# Editing a minibinder against a RelE/ParE family toxin

The target is a type II toxin-antitoxin system RelE/ParE family toxin from Runella.

Target sequence: MAFQIIYSPNSQEDIREILVYLLDKWGFEASHNFSEFLIDTVDMLVQQPYAGRKHELLSSVREFRVKPHYLVYYSVLEEQQIIHVLNIVDSRRKR

Starting binder sequence: MKKLSKKEVKEKLAEYRQIYIDARTKAKENGEDEEEFKKKVAKSPLAEAFLLAILLYRFEKDD

Structure prediction before any mutation:
């Protein structure tokens, strides 16, 4: 049984906002690259669910970097075999 | 809509790139301003297409 990936509504909106921003500011290649990097990142997380660093405050949440400066916040629901992507943020503008 | 393998998603992204290249080439042939072309791409459904490809990756449950 392989892990499946589920994106929260917040993370789906985060991805949309990043893609729109990149298309507007930096053009097609920036958005295309982000899409590939994100796919590569979640594929690696399926293979190594605990590779991300534990969140400083929320022990059930982990973070992993998407090149060049984004962070994926996710949880591992091991019993269900789910990687639950919670948010994706620009690390230069986080909190 | 069916879940996609990593290869299938990467192939979709490559198809989007080819469509973009063809559109950019046509815009250059027509003398269209580069900044106006970028604005058209930014307003296109391309962000939704990228989002959909990302969301379809590894959604498939074991059948």
């Amino acid at each position: 049984m392989a892990f499946q990936i589920i994106y929260s509504p917040n993370s789906q909106e985060d991805i949309r906002e990043i893609l729109v921003y990149l298309l507007d500011k930096w053009g097609f290649e920036a958005s295309h690259n982000f899409s590939e990097f994100l796919i590569d990142t979640v594929d690696m997380l399926v293979q190594q669910p605990y590779a991300g660093r534990k969140h400083e405050l929320l022990s059930s949440v982990r973070e992993f970097r998407v090149k060049p400066h984004y962070l994926v916040y996710y949880s591992v629901l091991e019993e269900q075999q789910i990687i639950h992507v919670l948010n994706i943020v620009d690390s230069r503008r986080k909190r | 809509m069916k879940k996609l393998s990593k290869k299938e998603v990467k192939e979709k992204l490559a198809e989007y790139r080819q469509i973009y290249i063809d559109a950019r080439t046509k815009a250059k042939e027509n003398g269209e301003d580069e900044e106006e072309f970028k604005k058209k791409v930014a307003k296109s459904p391309l962000a939704e297409a990228f989002l959909l490809a990302i969301l379809l990756y590894r959604f498939e449950k074991d059948d």

All structures and binding effects described here are computed predictions, not laboratory measurements.

## Contacts along the binder's helices

Do Val41→Leu, Phe50→Tyr and Leu55→Gln together make the starting binder stickier to the target?

No, it is predicted to be less sticky, so the starting design remains the parent, the best design so far. In helix 2, Leu41 rests against target Leu23, which valine only grazed. In helix 3, Tyr50 hydrogen-bonds to target His32 and reaches Ser35 but leaves Leu19 and Ser31, while Gln55 hydrogen-bonds to target Gln12 but leaves Tyr7. The new polar bonds may not repay the lost packing, though no single edit can be blamed.

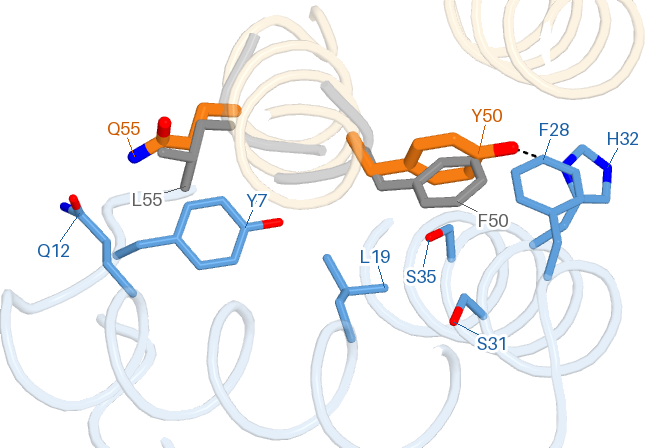
Phe50→Tyr and Leu55→Gln near target Tyr7, Gln12, Leu19 and His32, with old side chains gray, new ones orange and target residues blue. Dashes in these pictures mark polar contacts in a single prediction; a bond that most other predictions lack is treated as absent in the text.

Is binding to the target worse or better with Leu13→Phe?

Much better, by prediction, and this design becomes the parent. In helix 1, leucine lay against target His32, Ser35 and Glu36. Phenylalanine keeps that packing and extends to Ile39, although a backbone hydrogen bond to His32 disappears. The broad ring probably covers this stretch of target helix more fully. Elsewhere, binder Lys38 gains a hydrogen bond to the backbone of target Lys25.

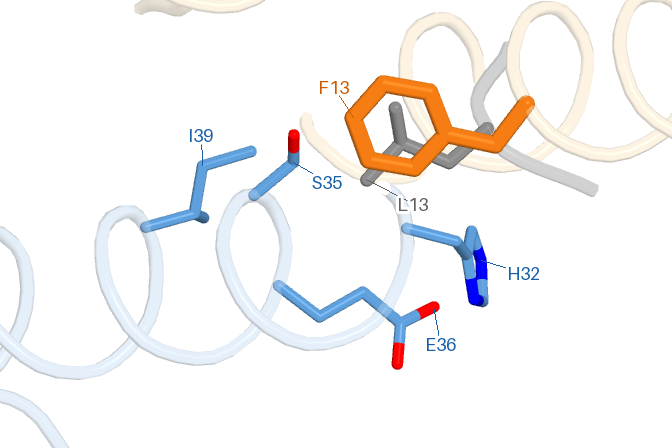
Leu13→Phe beside target His32, Ser35, Glu36 and Ile39.

What is the call on Glu48→Tyr: keep, cut or indifferent?

Cut; predicted binding worsens sharply. The parent's glutamate, in helix 3, forms a salt bridge with target Arg16. The variant cannot be placed reliably on the target, so its contacts are unknown. Replacing a negative charge with a bulky neutral ring plausibly removes an important anchor.

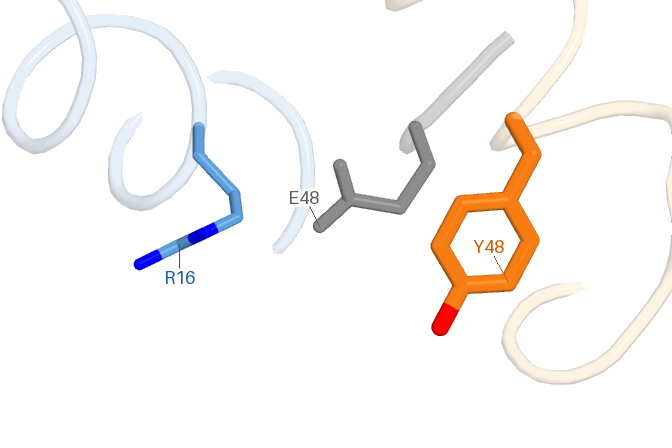
Glu48→Tyr beside target Arg16.

Does Phe50→Met make this binder stickier?

Yes, it is modelled as stickier, and the edit carries forward into a new parent. Phenylalanine touched target Leu19, Phe28, His32 and Ser35, whereas methionine touches Phe28, Ser31 and His32. The gain does not come from any obvious increase in contact. A flexible apolar chain may simply fit here more comfortably than a rigid ring, which would also agree with the earlier tyrosine round.

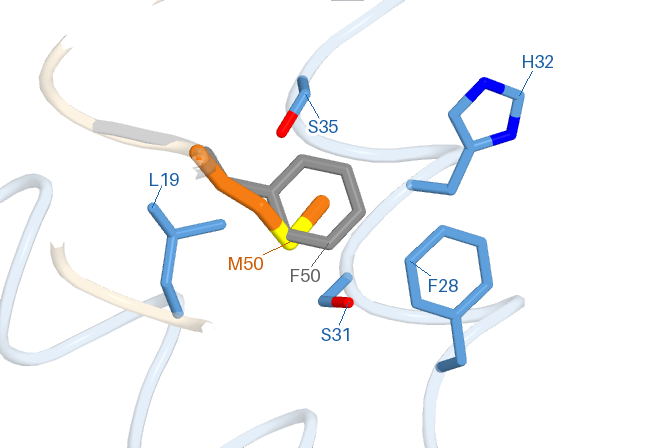
Phe50→Met among target Leu19, Phe28, Ser31, His32 and Ser35.

## Apolar contacts and charged pairs

Is binding worse or better with Leu46→Gln?

Far worse in the prediction, so the parent stays. Leu46, in helix 3, sits against target Leu23, and with glutamine no dependable arrangement of the complex emerges. A polar amide is probably a poor partner for this greasy spot, where it would give up water without an obvious hydrogen bond in return.

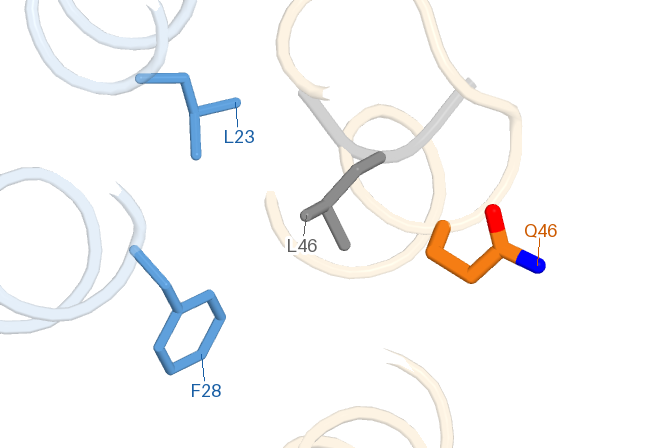
Leu46→Gln near target Leu23 and Phe28, with the variant laid onto the earlier design's pose.

Keep, cut or indifferent: what about Lys39→Met, Glu48→Gln and Leu55→Met together?

Cut; computed binding worsens. Position 39, in helix 2, only brushes target Asp24 with either side chain, and Met55 meets target Tyr7 and Gln12 just as leucine did. The clearest change is at Gln48, which loses the salt bridge and hardly reaches target Arg16. That echoes Glu48→Tyr, but the edits are not separated here, and binder Lys38 also loses its hydrogen bond.

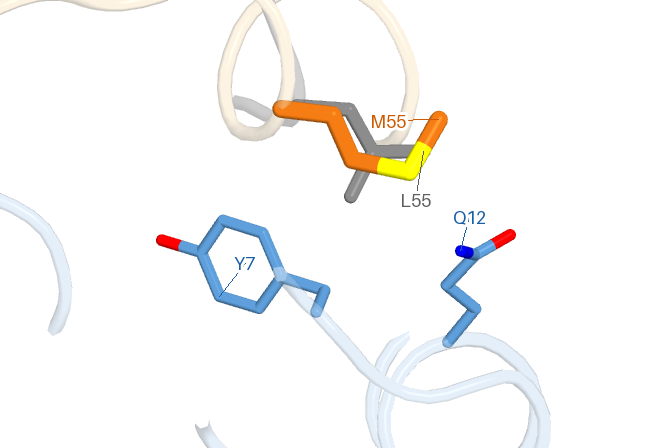
Leu55→Met beside target Tyr7 and Gln12.

Does Arg17→Lys make the binder stickier?

No, it is expected to be about equally sticky, and the parent keeps arginine. From helix 1, Arg17 leans on target Phe28, forms a salt bridge with Glu29 and hydrogen-bonds to His32. Lysine retains only the Phe28 contact. The polar links therefore seem dispensable, at least while a long, positively charged side chain remains.

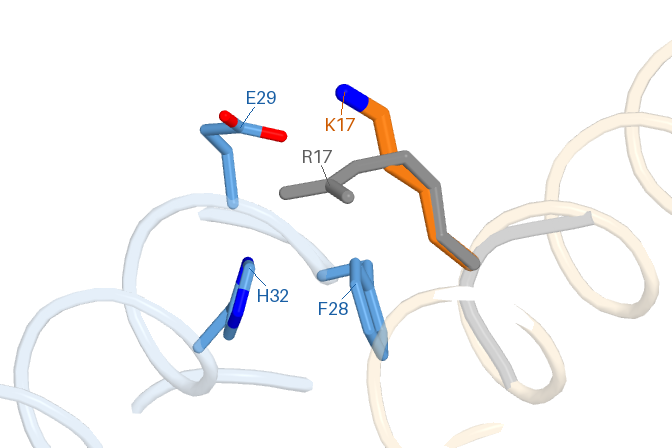
Arg17→Lys near target Phe28, Glu29 and His32.

Is binding worse or better with Phe13→Leu, Tyr16→Trp and Leu46→Trp combined?

It is predicted to be much worse, and the set is dropped. Leu13 regains its backbone hydrogen bond to target His32 but loses the ring's packing on His32 and Ile39. In helix 1, Trp16 only skims target Phe28, which tyrosine lay against, and Trp46 trades target Leu23 for Phe28. Undoing the favorable Leu13→Phe edit probably accounts for part of the fall; the tryptophans' share is unknown.

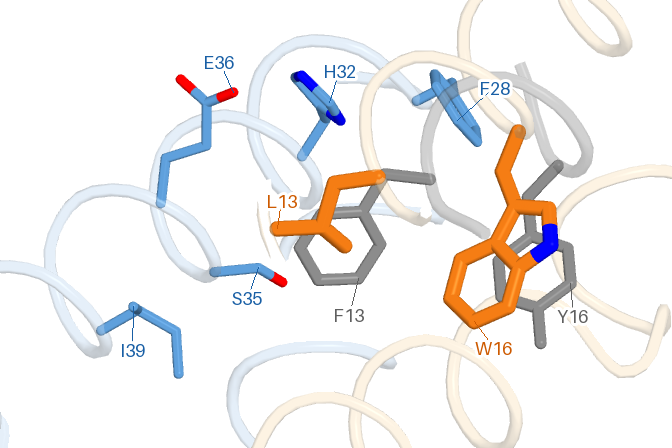
Phe13→Leu and Tyr16→Trp with target Phe28, His32, Ser35, Glu36 and Ile39.

What is the call on Asp62→Asn: keep, cut or indifferent?

Indifferent; modelled binding is essentially flat, and the parent is unchanged. This position lies in the binder's tail loop, where neither residue makes lasting contact with the target. The charge that is removed apparently has no partner to lose.

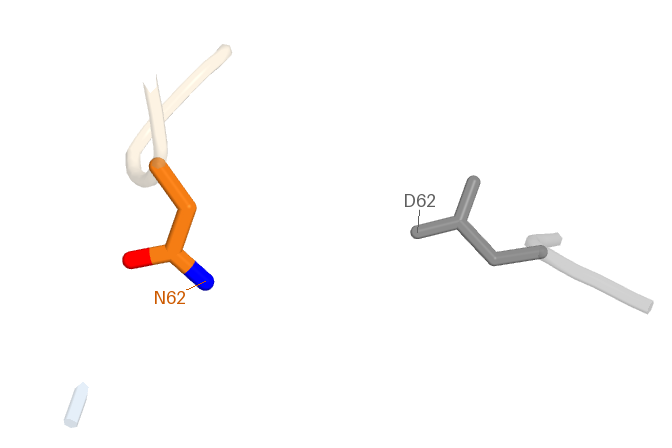
Asp62→Asn, with the old binder laid onto the new pose and no target residue close enough to draw.

## Helix 3 and its neighbors

Does Ala47→Gly make the binder stickier?

No, the prediction is less sticky, so alanine stays. Its methyl group nestles against target Leu19 and Val20. Glycine only grazes Leu19 and Leu23, and neighboring binder Leu46 loses its hold on target Leu23. Removing the methyl likely leaves a gap, and glycine's flexibility may also loosen helix 3.

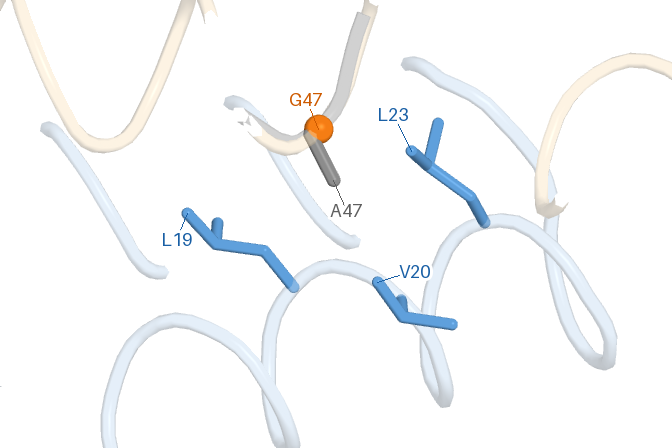
Ala47→Gly near target Leu19, Val20 and Leu23.

Is binding worse or better with Phe13→Asn, Lys38→Tyr and Leu51→Lys?

Far worse, as computed, and none of these edits is kept. In the parent, Phe13 covers the target helix around His32 and Ser35, Lys38 in helix 2 bonds to the backbone of target Lys25, and Leu51 in helix 3 lies against target Ile15 and Arg16. The variant has no trustworthy bound position to inspect. Lost apolar packing and a positive charge placed near target Arg16 are both plausible causes.

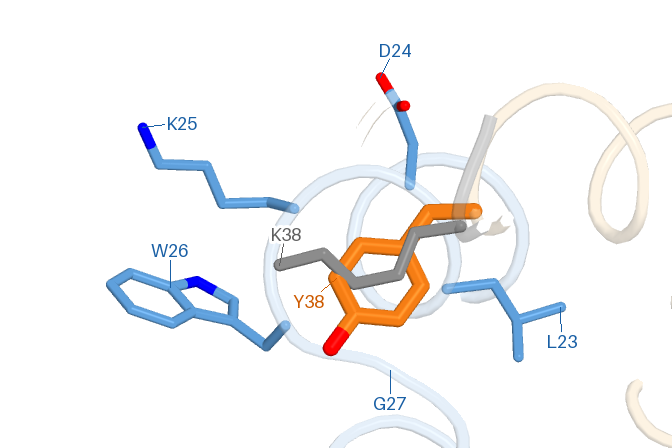
Lys38→Tyr near target Leu23, Asp24, Lys25, Trp26 and Gly27, with the variant laid onto the earlier design's pose.

Keep, cut or indifferent: how do Arg17→Gly, Lys38→Glu and Ile54→Phe fare together?

Cut; predicted binding falls steeply. How this variant would sit on the target is uncertain. Glycine removes the side chain that met target Phe28, Glu29 and His32, and glutamate cannot donate lysine's hydrogen bond to the target backbone. Phenylalanine may be too large where Ile54, in helix 3, meets target Ser35. Any of these could contribute.

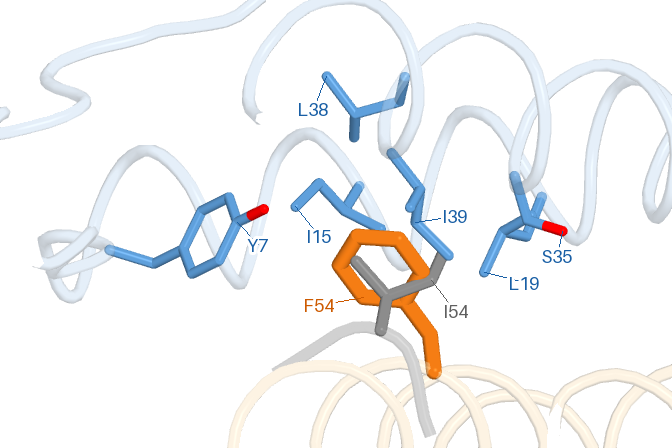
Ile54→Phe among target Tyr7, Ile15, Leu19, Ser35, Leu38 and Ile39.

Does Ile54→Pro alone make the binder stickier?

No, it is expected to be far less sticky, and the parent stands. Isoleucine rests on target Ser35, while the proline variant yields no convincing complex. Proline lacks the backbone NH that a helix needs, so it may distort helix 3 as well as remove isoleucine's packing.

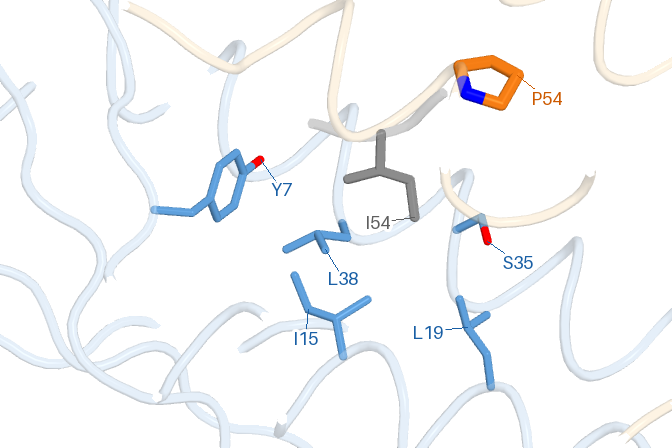
Ile54→Pro near target Tyr7, Ile15, Leu19, Ser35 and Leu38, with the variant laid onto the earlier design's pose.

## The tail loop and outlying positions

Is binding worse or better with Lys40→Ala, Phe59→Pro and Glu60→Lys?

Better, according to the prediction, and all three pass into the new parent. Position 40, in helix 2, has no lasting target contact before or after. In the tail loop, Phe59 scarcely reached target Ile5, whereas Pro59 settles against Ile5, Val42 and Val46. Glu60 lay against target Gln4, and Lys60 merely brushes Gln47. Proline's compact ring suits an apolar patch, and a loop accommodates it more readily than a helix does. It is a plausible source of the gain, but it is never tested alone.

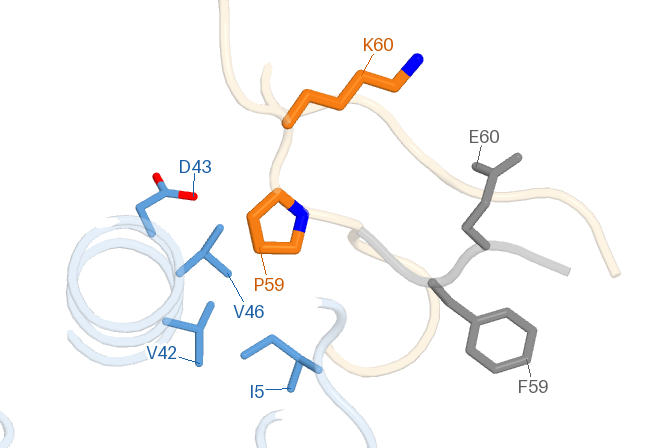
Phe59→Pro and Glu60→Lys near target Ile5, Val42, Asp43 and Val46, with the old binder laid onto the new pose.

What is the call on Val41→Trp: keep, cut or indifferent?

Indifferent; computed binding hardly moves, so valine stays. Despite its size, tryptophan only grazes target Leu23, as valine did. Elsewhere, binder Lys38 picks up target Gly27 and binder Phe13 slips off target Ile39. Extra bulk at this edge of helix 2 seems to buy little.

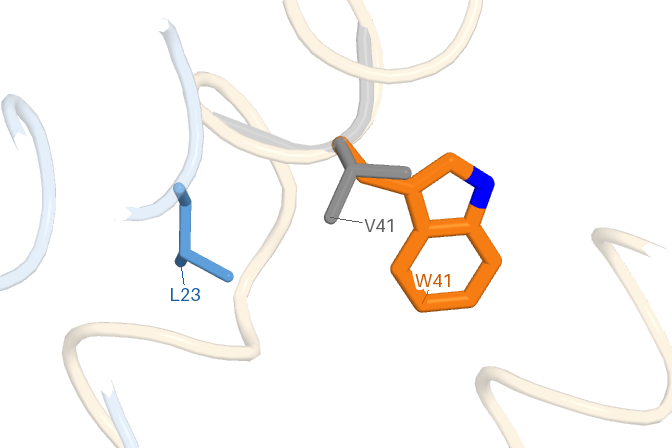
Val41→Trp beside target Leu23.

Does Lys28→Ile make the binder stickier?

No, it is predicted to be about equally sticky, and the edit is not adopted. Neither side chain at this helix 1 position stays in touch with the target, so the added apolar surface apparently has nothing to cover.

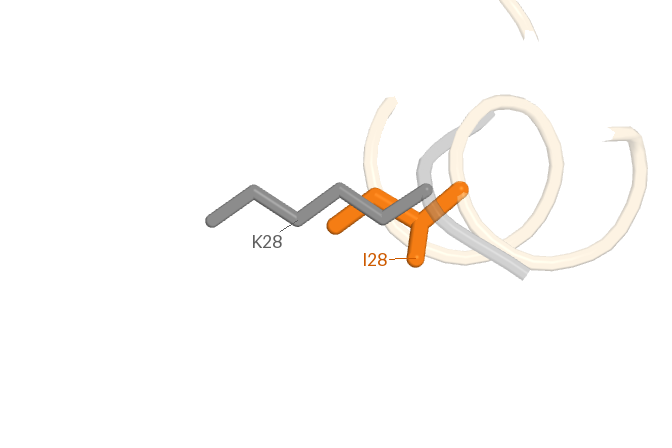
Lys28→Ile, with no target residue close enough to draw.

## What this target wants from a binder

The best design carries Leu13→Phe, Lys40→Ala, Phe50→Met, Phe59→Pro and Glu60→Lys, and is predicted to bind far better than the start.

Final binder sequence: MKKLSKKEVKEKFAEYRQIYIDARTKAKENGEDEEEFKKAVAKSPLAEAMLLAILLYRPKKDD

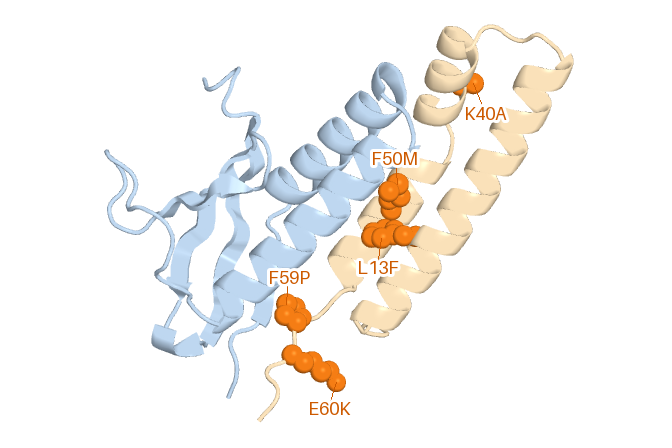
The whole final complex, with the target pale blue, the binder pale orange and side chains that differ from the start as orange spheres.

The predictions favor close apolar packing along the target's helices. On the binder, that means an aromatic ring at 13 against target His32 and Ser35, leucine at 46 against target Leu23, alanine's methyl at 47 against target Leu19 and Val20, and flexible methionine at 50 beside target Phe28. Binder Leu51, Ile54 and Leu55 continue this surface, although the evidence for Leu51 and Leu55 comes only from combined edits. The same caution applies to Pro59 on the patch formed by target Ile5, Val42 and Val46.

Among polar contacts, the predictions most clearly favor a negative charge at binder position 48, facing target Arg16. Position 17 accepts arginine or lysine. Binder Lys6, Lys10 and Tyr57 meet the target's acidic Glu36, Asp40 and Asp43 in the model, but none is tested by an edit.

The predictions argue against a polar amide at binder position 46, glycine at 47, losing the acid at 48 and proline at 54. The single edits at 28, 41 and 62, where the binder has little or no contact with the target, make no appreciable predicted difference.